# Shaping a nanobody against a ribbon-helix-helix protein

An aspartate sits among the leucines of this binding site, a negative charge on an otherwise greasy stretch of helix. The target is a ribbon-helix-helix domain-containing protein from Alphaproteobacteria, and the binder is a nanobody. All structures and binding outcomes here are computed, not measured.

Target sequence: MGTSLKSHNVVVNGHRTSMRLEPEMWEALRDISLRENLSINQLCSLVNKVRDRSSLTSAVRVFALAYFRSVAANLDEPAPGHHSMTTPQPLDAALGLTRQQIVAERPQRPV

Starting nanobody: QVQLQESGGGLVQPGGSLRLSCAASGTASLRGSAGWYRQAPGKERELVASIYSSDVTLYAESVEGRFTISRDNVKNTLYLQMNSLKPEDTAMYYCRDMRRNSWGQGTQVTVSS

In silico complex, binder last:
């Protein structure tokens, strides 16, 4: 299967750039955009501001994963009312994890 | 009871500056995700600037480079420094605690010659 990546221009901190992501990743960003009432440009700008050593596309993938993992963790809360008071908001959690760069380091190949 | 109180609005000439403040009390907190929104007559409320727990900030394109969001976590206070004000910045400005989705009462900013 050749690359299924789809290229879109985004505006990040006032500069146009191109990102190549899987269609499913663009869908995830759109879902986050609707949930948070932020544009995809705004989401990418936030991710860009918190990333350090990773590329923007790599950081965006971590961000989206962390976002939906936080949403899933919130669904596992034992009491509905505690969700809004004690549970981290998914956007904040995802930005925090992206800043920490918790994407697994590529393992060194054994000889 | 009001848990978010905005202040610092007023009438200013184009090119002028204002600094808005929002003080949180009770269970409200501006130490997490918080933001400033505005609503002009006949328009929908829009995000102006936001700040997140990581201290990363986000601005509407129309205010980028002119407005600065900041906060004092000790005082539980959110600020918006507004420079180079334009007539299109005229609106009621609202502070928001995004975690609790709670809003202040608003402070009017009017930019008019």
């Amino acid at each position: 299967m050749g690359t299924s990546l789809k290229s879109h221009n985004v505006v990040v901190n006032g500069h146009r750039t191109s990102m190549r992501l899987e269609p499913e990743m663009w869908e995830a960003l759109r879902d986050i955009s609707l949930r948070e009432n932020l544009s995809i440009n705004q989401l990418c700008s936030l991710v860009n501001k918190v990333r350090d050593r990773s590329s923007l596309t790599s950081a965006v993938r971590v961000f989206a994963l962390a976002y939906f993992r936080s949403v899933a963790a919130n669904l596992d809360e034992p009491a509905p009312g505690h969700h809004s008071m004690t549970t981290p908001q998914p956007l904040d959690a995802a930005l925090g994890l992206t800043r920490q760069q918790i994407v697994a380091e590529r393992p060194q190949r054994p000889v | 009871q009001v848990q978010l109180q905005e202040s610092g609005g007023g009438l200013v000439q184009p090119g002028g500056s204002l600094r808005l403040s929002c003080a949180a009390s009770g269970t409200a907190s501006l130490r997490g995700s918080a933001g400033w929104y505005r609503q002009a007559p006949g328009k929908e409320r829009e995000l102006v600037a936001s700040i997140y727990s990581s201290d990363v900030t986000l601005y509407a394109e129309s205010v980028e480079g002119r407005f600065t969001i900041s906060r004092d976590n000790v005082k539980n206070t959110l600020y918006l420094q507004m420079n180079s004000l334009k007539p299109e910045d005229t609106a009621m400005y609202y502070c928001r605690d995004m975690r609790r989705n709670s809003w202040g009462q608003g402070t009017q900013v009017t930019v008019s010659s």

Residues are numbered sequentially along each chain, not by an antibody scheme. At the start, the binder's S33 in CDR1 and S53 in CDR2 hydrogen-bond to that aspartate, the target's D92. Also in CDR2, Y52, V56 and L58 gather around the target's L46, while the backbones of S54 and T57 bond to the target's R99 and K49, respectively. The binder's own R99, in CDR3, reaches a target loop at M85 and Q89.

Each round changes the baseline, meaning the best design so far. Changes carry forward only when they improve on it.

Round 1. Between the baseline and a variant with L to S at position 58 and R to H at position 99, the baseline is by far the better predicted binder. Originally, L58 rests against the target's Q42 and L46, and the binder's R99 bonds to the backbone of the target's M85. The variant cannot be placed reliably on the target. Losing a nonpolar contact could be responsible, but the two changes cannot be separated.

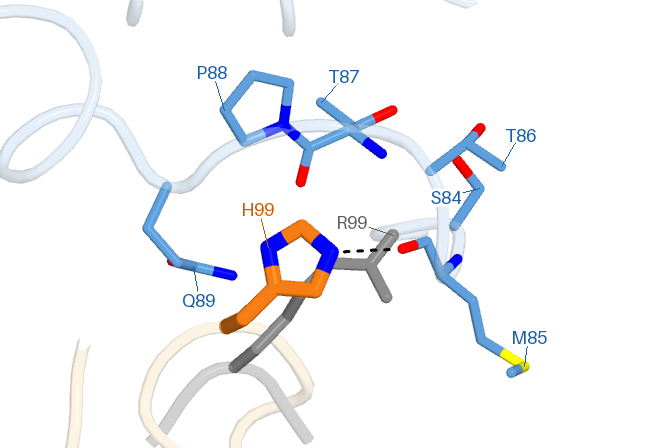
R to H at binder position 99 beside target residues S84 to Q89, with the old side chain gray, the new one orange and the target blue. Throughout, dashed lines are the polar contacts of just the one model drawn; a bond that most other predictions lack is treated as absent in the text.

Round 2. Introducing Y to W at position 52 and V to L at position 56 sharply decreases predicted affinity. Y52 lies against the target's L46, L91 and L95, and V56 against its L46, K49 and V50. No dependable binding arrangement emerges for the variant. Both replacements are larger, so crowding is a plausible cause.

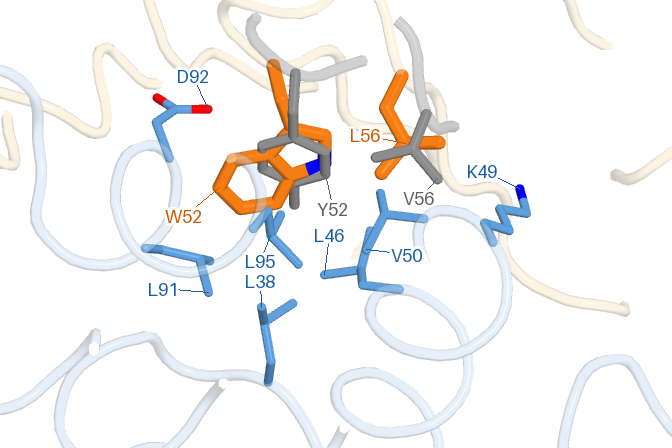
Y to W at position 52 and V to L at position 56, with target residues including L46, V50, L91 and L95.

Round 3. With G to E at position 32, in CDR1, affinity is expected to stay about the same. The glycine only brushes the target's D92, and the glutamate only brushes its M85. Neither seems to contribute much, and the glycine stays.

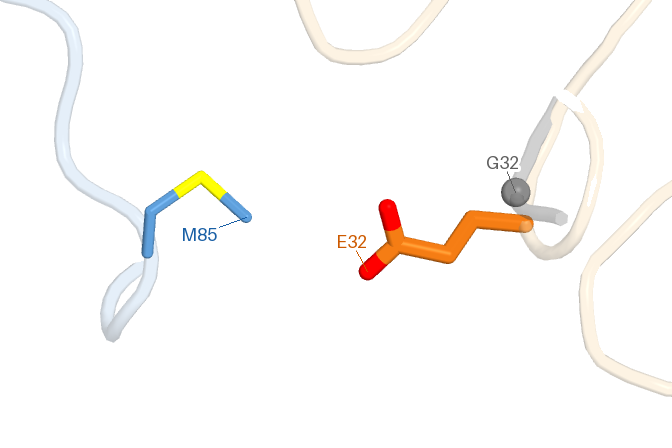
G to E at position 32, with the target's M85.

Round 4. Between the baseline and a variant with S to L at position 54, V to A at position 56 and R to A at position 99, the better predicted binder is the variant. L54 gives up the serine's backbone hydrogen bond to the target's R99, but settles against that residue and V50. Leucine plausibly suits both the valine and the hydrocarbon stem of the arginine.

A56 only grazes the valine's former partners, and A99 loses the target's M85 while keeping Q89. The binder's S53 also gains a hydrogen bond to the backbone of the target's D92. No single change can take the credit, and all three enter the baseline.

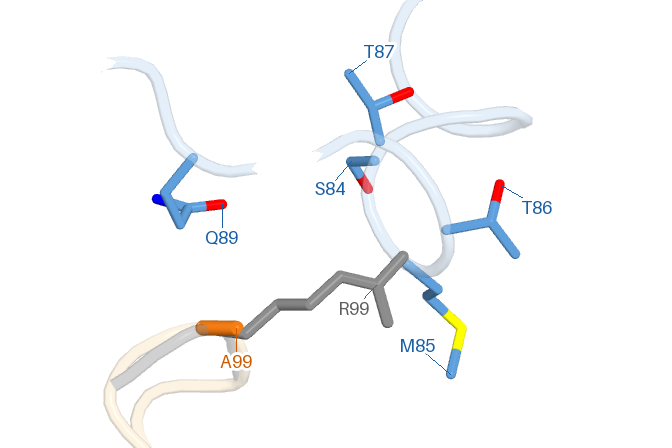
R to A at binder position 99, with the target's S84 to T87 and Q89.

Round 5. Introducing S to R at position 33 greatly decreases predicted affinity. The serine hydrogen-bonds to the target's D92, whereas the arginine variant has no trustworthy placement. A positive charge looks attractive beside an aspartate, but this spot probably has room only for a short side chain.

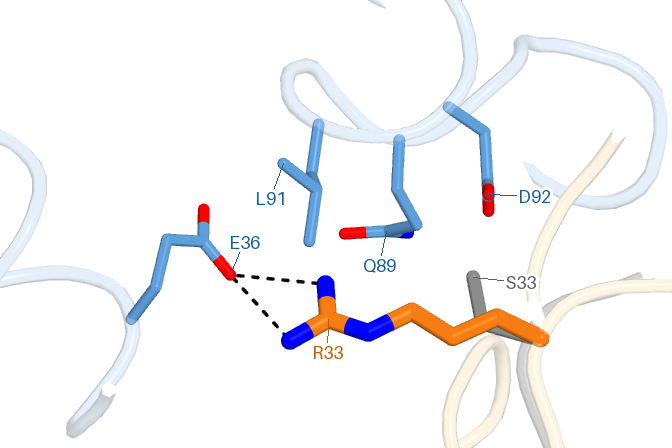
S to R at position 33, with the target's E36, Q89, L91 and D92.

Round 6. With L to H at position 58, affinity is expected to fall steeply. The leucine now nestles against the target's L38, Q42 and L46, and with histidine the model finds no convincing complex. This mostly nonpolar patch seems to want a nonpolar partner, which also fits the serine result in round 1.

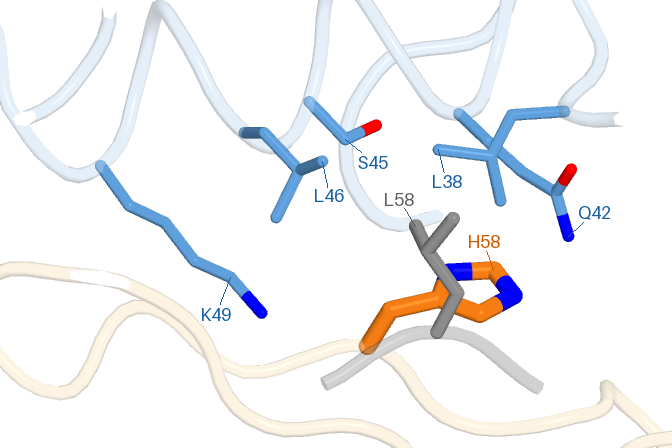
L to H at position 58, with target residues including L38, Q42 and L46.

Round 7. Between the baseline and a variant with Y to H at position 52, the variant is the better predicted binder. The tyrosine touches the target's L46, L91 and L95, while the histidine keeps only L46. The contacts do not explain the gain, though a smaller ring may fit more easily. H52 joins the baseline.

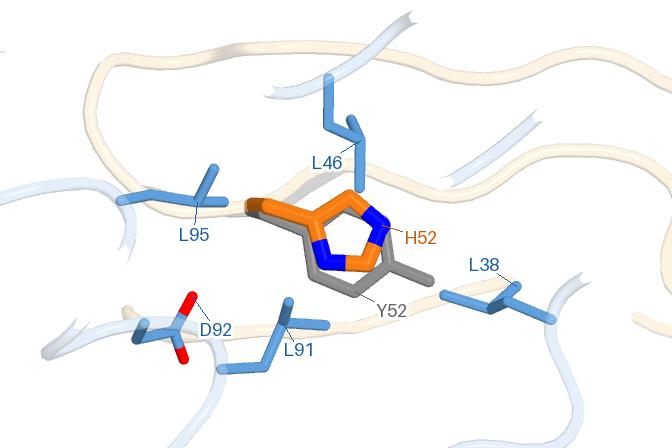
Y to H at position 52, with target residues including L46, L91 and L95.

Round 8. Introducing A to F at position 56 and A to Q at position 99 markedly decreases predicted affinity. A56 sits lightly by the target's L46, K49 and V50, and A99 meets its Q89. The variant's position on the target is unresolved. A light contact need not mean spare room for a ring, although either change could be at fault.

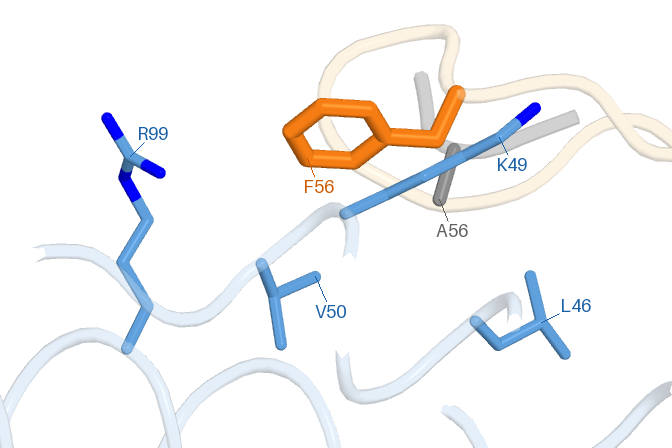
A to F at position 56, with the target's L46, K49, V50 and R99.

Round 9. With S to K at position 53 and A to L at position 99, affinity is expected to drop a long way. S53 hydrogen-bonds to the target's D92 and lies close against L95, while A99 touches the target's Q89. No credible complex is found after the changes. Lysine may be too long for such close quarters, but the leucine could also contribute.

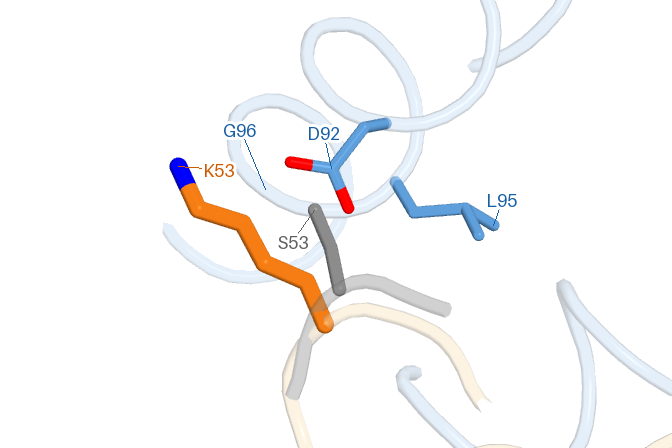
S to K at position 53, with the target's D92, L95 and G96.

Round 10. Between the baseline and a variant with S to R at position 33 and T to V at position 57, the baseline is much the better predicted binder. In the baseline, S33 bonds to the target's D92 and T57 to its K49, each through backbone and side chain. The variant cannot be positioned with any certainty. Valine lacks threonine's hydroxyl, but the arginine was already enough to cause such a loss in round 5.

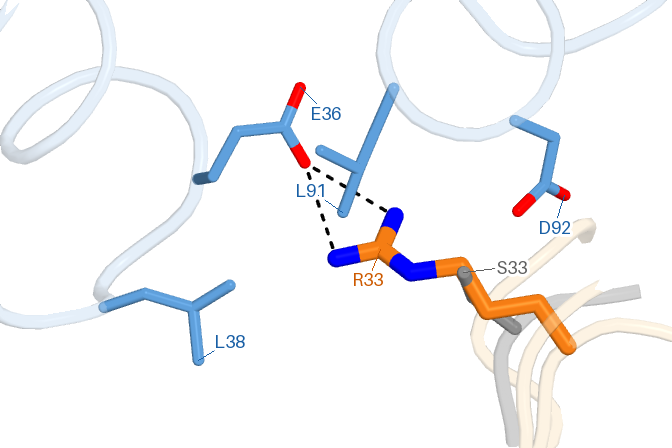
S to R at position 33, with the target's E36, L38, L91 and D92.

Round 11. Introducing L to Y at position 54 decreases predicted affinity. The tyrosine keeps contact with the target's R99 but trades V50 for G96. Elsewhere, the binder's S53 no longer presses against the target's D92, and T57 loses a hydrogen bond to the target's K49. The larger ring seems to unsettle the neighboring parts of CDR2.

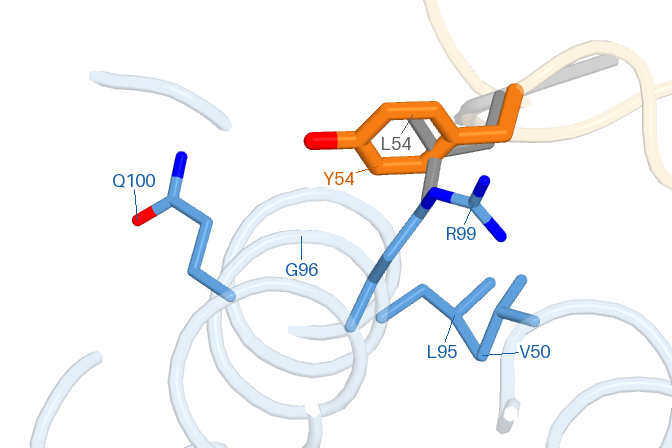
L to Y at position 54, with target residues including V50, G96 and R99.

Round 12. With G to R at position 32, S to D at position 53 and T to R at position 57, affinity is expected to decrease greatly. R32 comes up against the target's D92, but D53 replaces hydrogen bonds to that aspartate with a nearby negative charge. R57 merely skims the target's K49, where threonine formed hydrogen bonds.

The binder shifts, its A99 leaving the target's Q89 and its framework Y37 bonding to the backbone of the target's E36 and N37. Repulsion between like charges is a likely contributor, though no change is isolated.

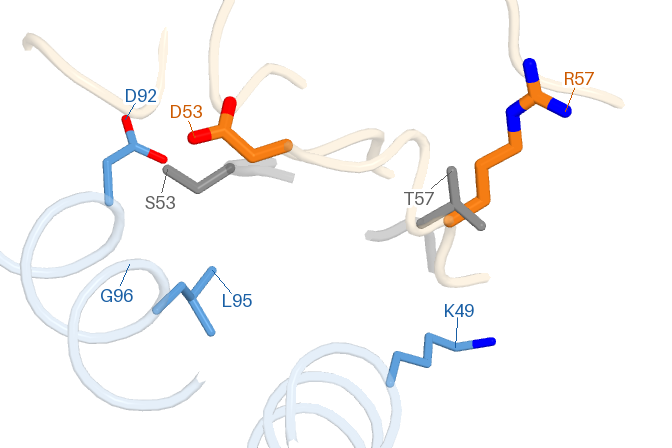
S to D at position 53 and T to R at position 57, with the target's K49, D92, L95 and G96.

Round 13. Between the baseline and a variant with G to E at position 32 and S to A at position 53, the variant is the better predicted binder. A53 loses the serine's hydroxyl bonds, yet keeps its backbone hydrogen bond to the target's D92 and its close fit against D92 and L95. E32 only grazes the target's T87, P88, Q89 and D92.

A methyl group may suit this partly nonpolar spot better than a hydroxyl. The glutamate alone made little difference in round 3, but that was on an earlier baseline, so the credit remains uncertain. Both changes carry forward.

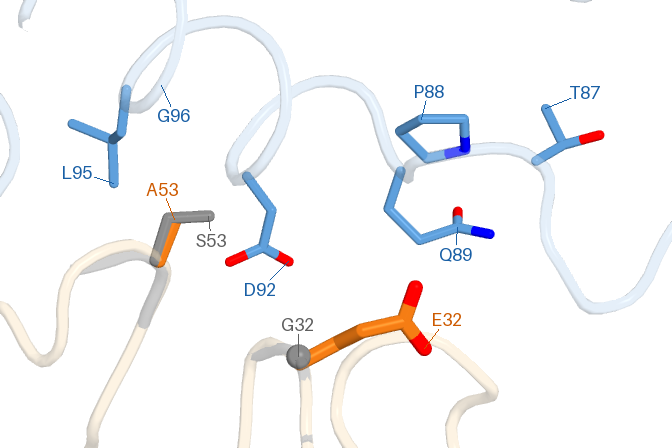
S to A at position 53 and G to E at position 32, with target residues including Q89, D92 and L95.

Round 14. Introducing M to K at position 98, in CDR3, leaves predicted affinity about unchanged. The methionine has no consistent partner, whereas the lysine forms a salt bridge with the target's E36 and bonds to its backbone. The cost of drawing charged groups out of water may offset these contacts. M98 stays.

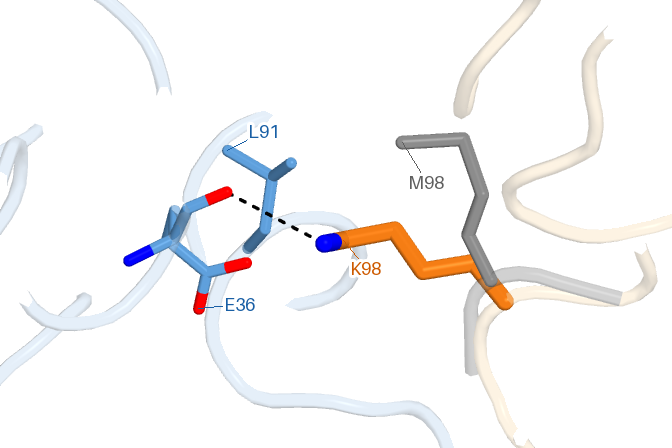
M to K at position 98, with the target's E36 and L91.

Round 15. With H to W at position 52 and A to T at position 99, affinity is expected to decline sharply. The tryptophan adds the target's L38 and L91 to the histidine's L46 contact, but the binder's A53 loses the target's L95. T99 only skims the target's T87 and Q89, where alanine sat firmly against Q89. Tryptophan may wedge the surfaces apart, though here, as in round 2, it is not tested alone.

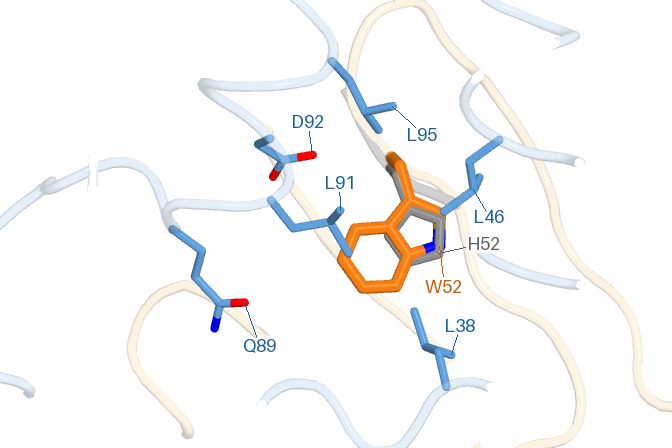
H to W at position 52, with target residues including L38, L46, L91 and L95.

Round 16. Between the baseline and a variant with E to Y at position 32, S to Y at position 33 and A to D at position 99, the baseline is the far better predicted binder. The changes replace a glancing contact at 32, the serine's bonds to the target's D92 and the alanine's contact with its Q89. No reliable complex results. Bulk at position 33 is one suspect, given round 5.

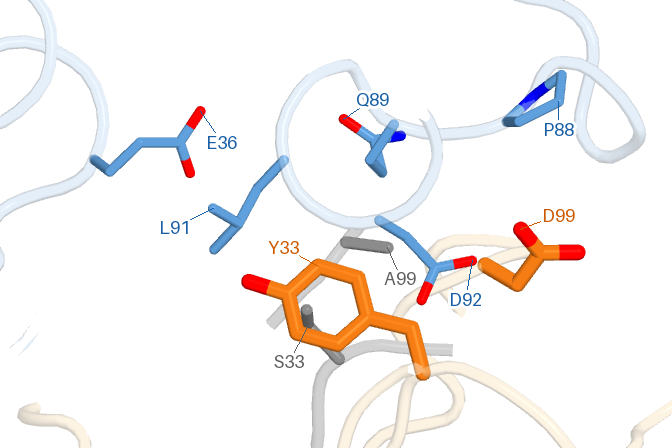
S to Y at position 33 and A to D at position 99, with target residues including Q89 and D92.

Round 17. Introducing E to D at position 32 leaves predicted affinity essentially unchanged. The glutamate's faint contacts give way to an aspartate near the like-charged D92 of the target. The lack of a clear penalty suggests that this position lies at the edge of the interface. E32 stays.

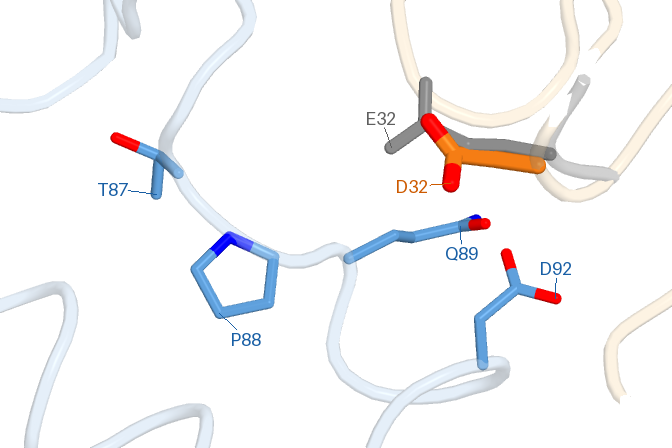
E to D at position 32, with the target's T87, P88, Q89 and D92.

Round 18. With E to N at position 32, H to L at position 52 and A to Y at position 99, affinity is expected to fall heavily. In the baseline, E32 is only loosely engaged, H52 meets the target's L46 and A99 meets its Q89. The variant has no well-defined placement. Since position 32 has tolerated several residues, the other two changes are likelier causes.

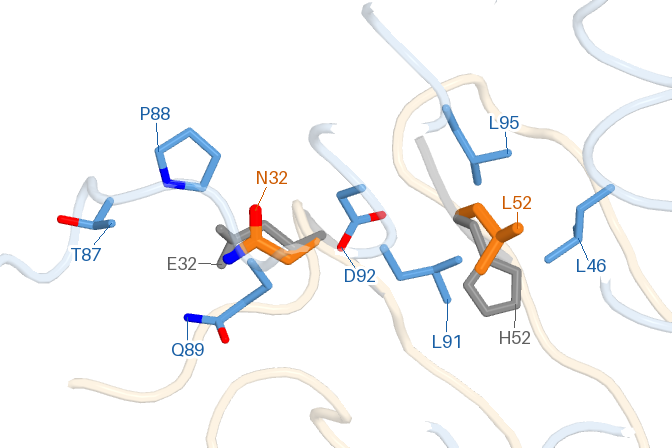
H to L at position 52 and E to N at position 32, laid onto the baseline's pose, with target residues including L46, Q89 and D92.

The best design overall is the one from round 13. It differs from the start by E32, H52, A53, L54, A56 and A99, and is predicted to bind far better, with moderate confidence in the modelled interface.

Final nanobody: QVQLQESGGGLVQPGGSLRLSCAASGTASLRESAGWYRQAPGKERELVASIHALDATLYAESVEGRFTISRDNVKNTLYLQMNSLKPEDTAMYYCRDMARNSWGQGTQVTVSS

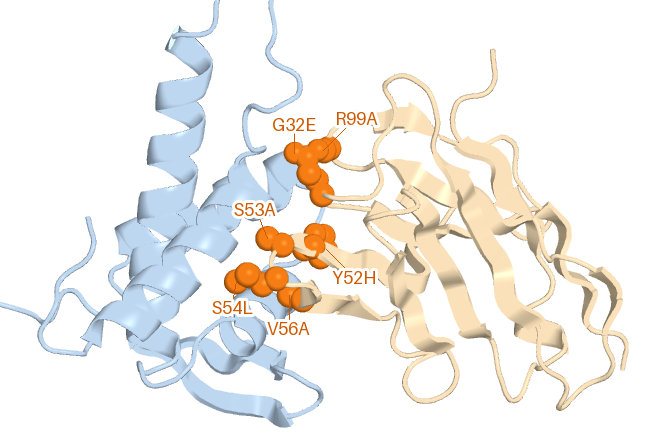
The final complex, with the target pale blue, the binder pale orange and side chains that differ from the start as orange spheres.

For this target, the predictions favor a compact binding surface built mainly from CDR2. The target's D92 is best met by small residues: serine at binder position 33, and alanine at 53 bonding through its backbone. Leucines at 54 and 58 cover the target's nonpolar patches around V50 and L46, with histidine at 52 also touching L46. Threonine at 57 holds the target's K49 through a backbone hydrogen bond. Alanines at 56 and 99 belong to the favored combination, though neither is tested alone, while positions 32 and 98 tolerate some variation.

The predictions argue most directly against arginine at 33, histidine at 58 and tyrosine at 54. Combined changes also cast doubt on tryptophan at 52, either charge at 53 and added bulk at 56 or 99. Overall, they favor side chains that fit the available space over those that simply add contacts or an opposite charge.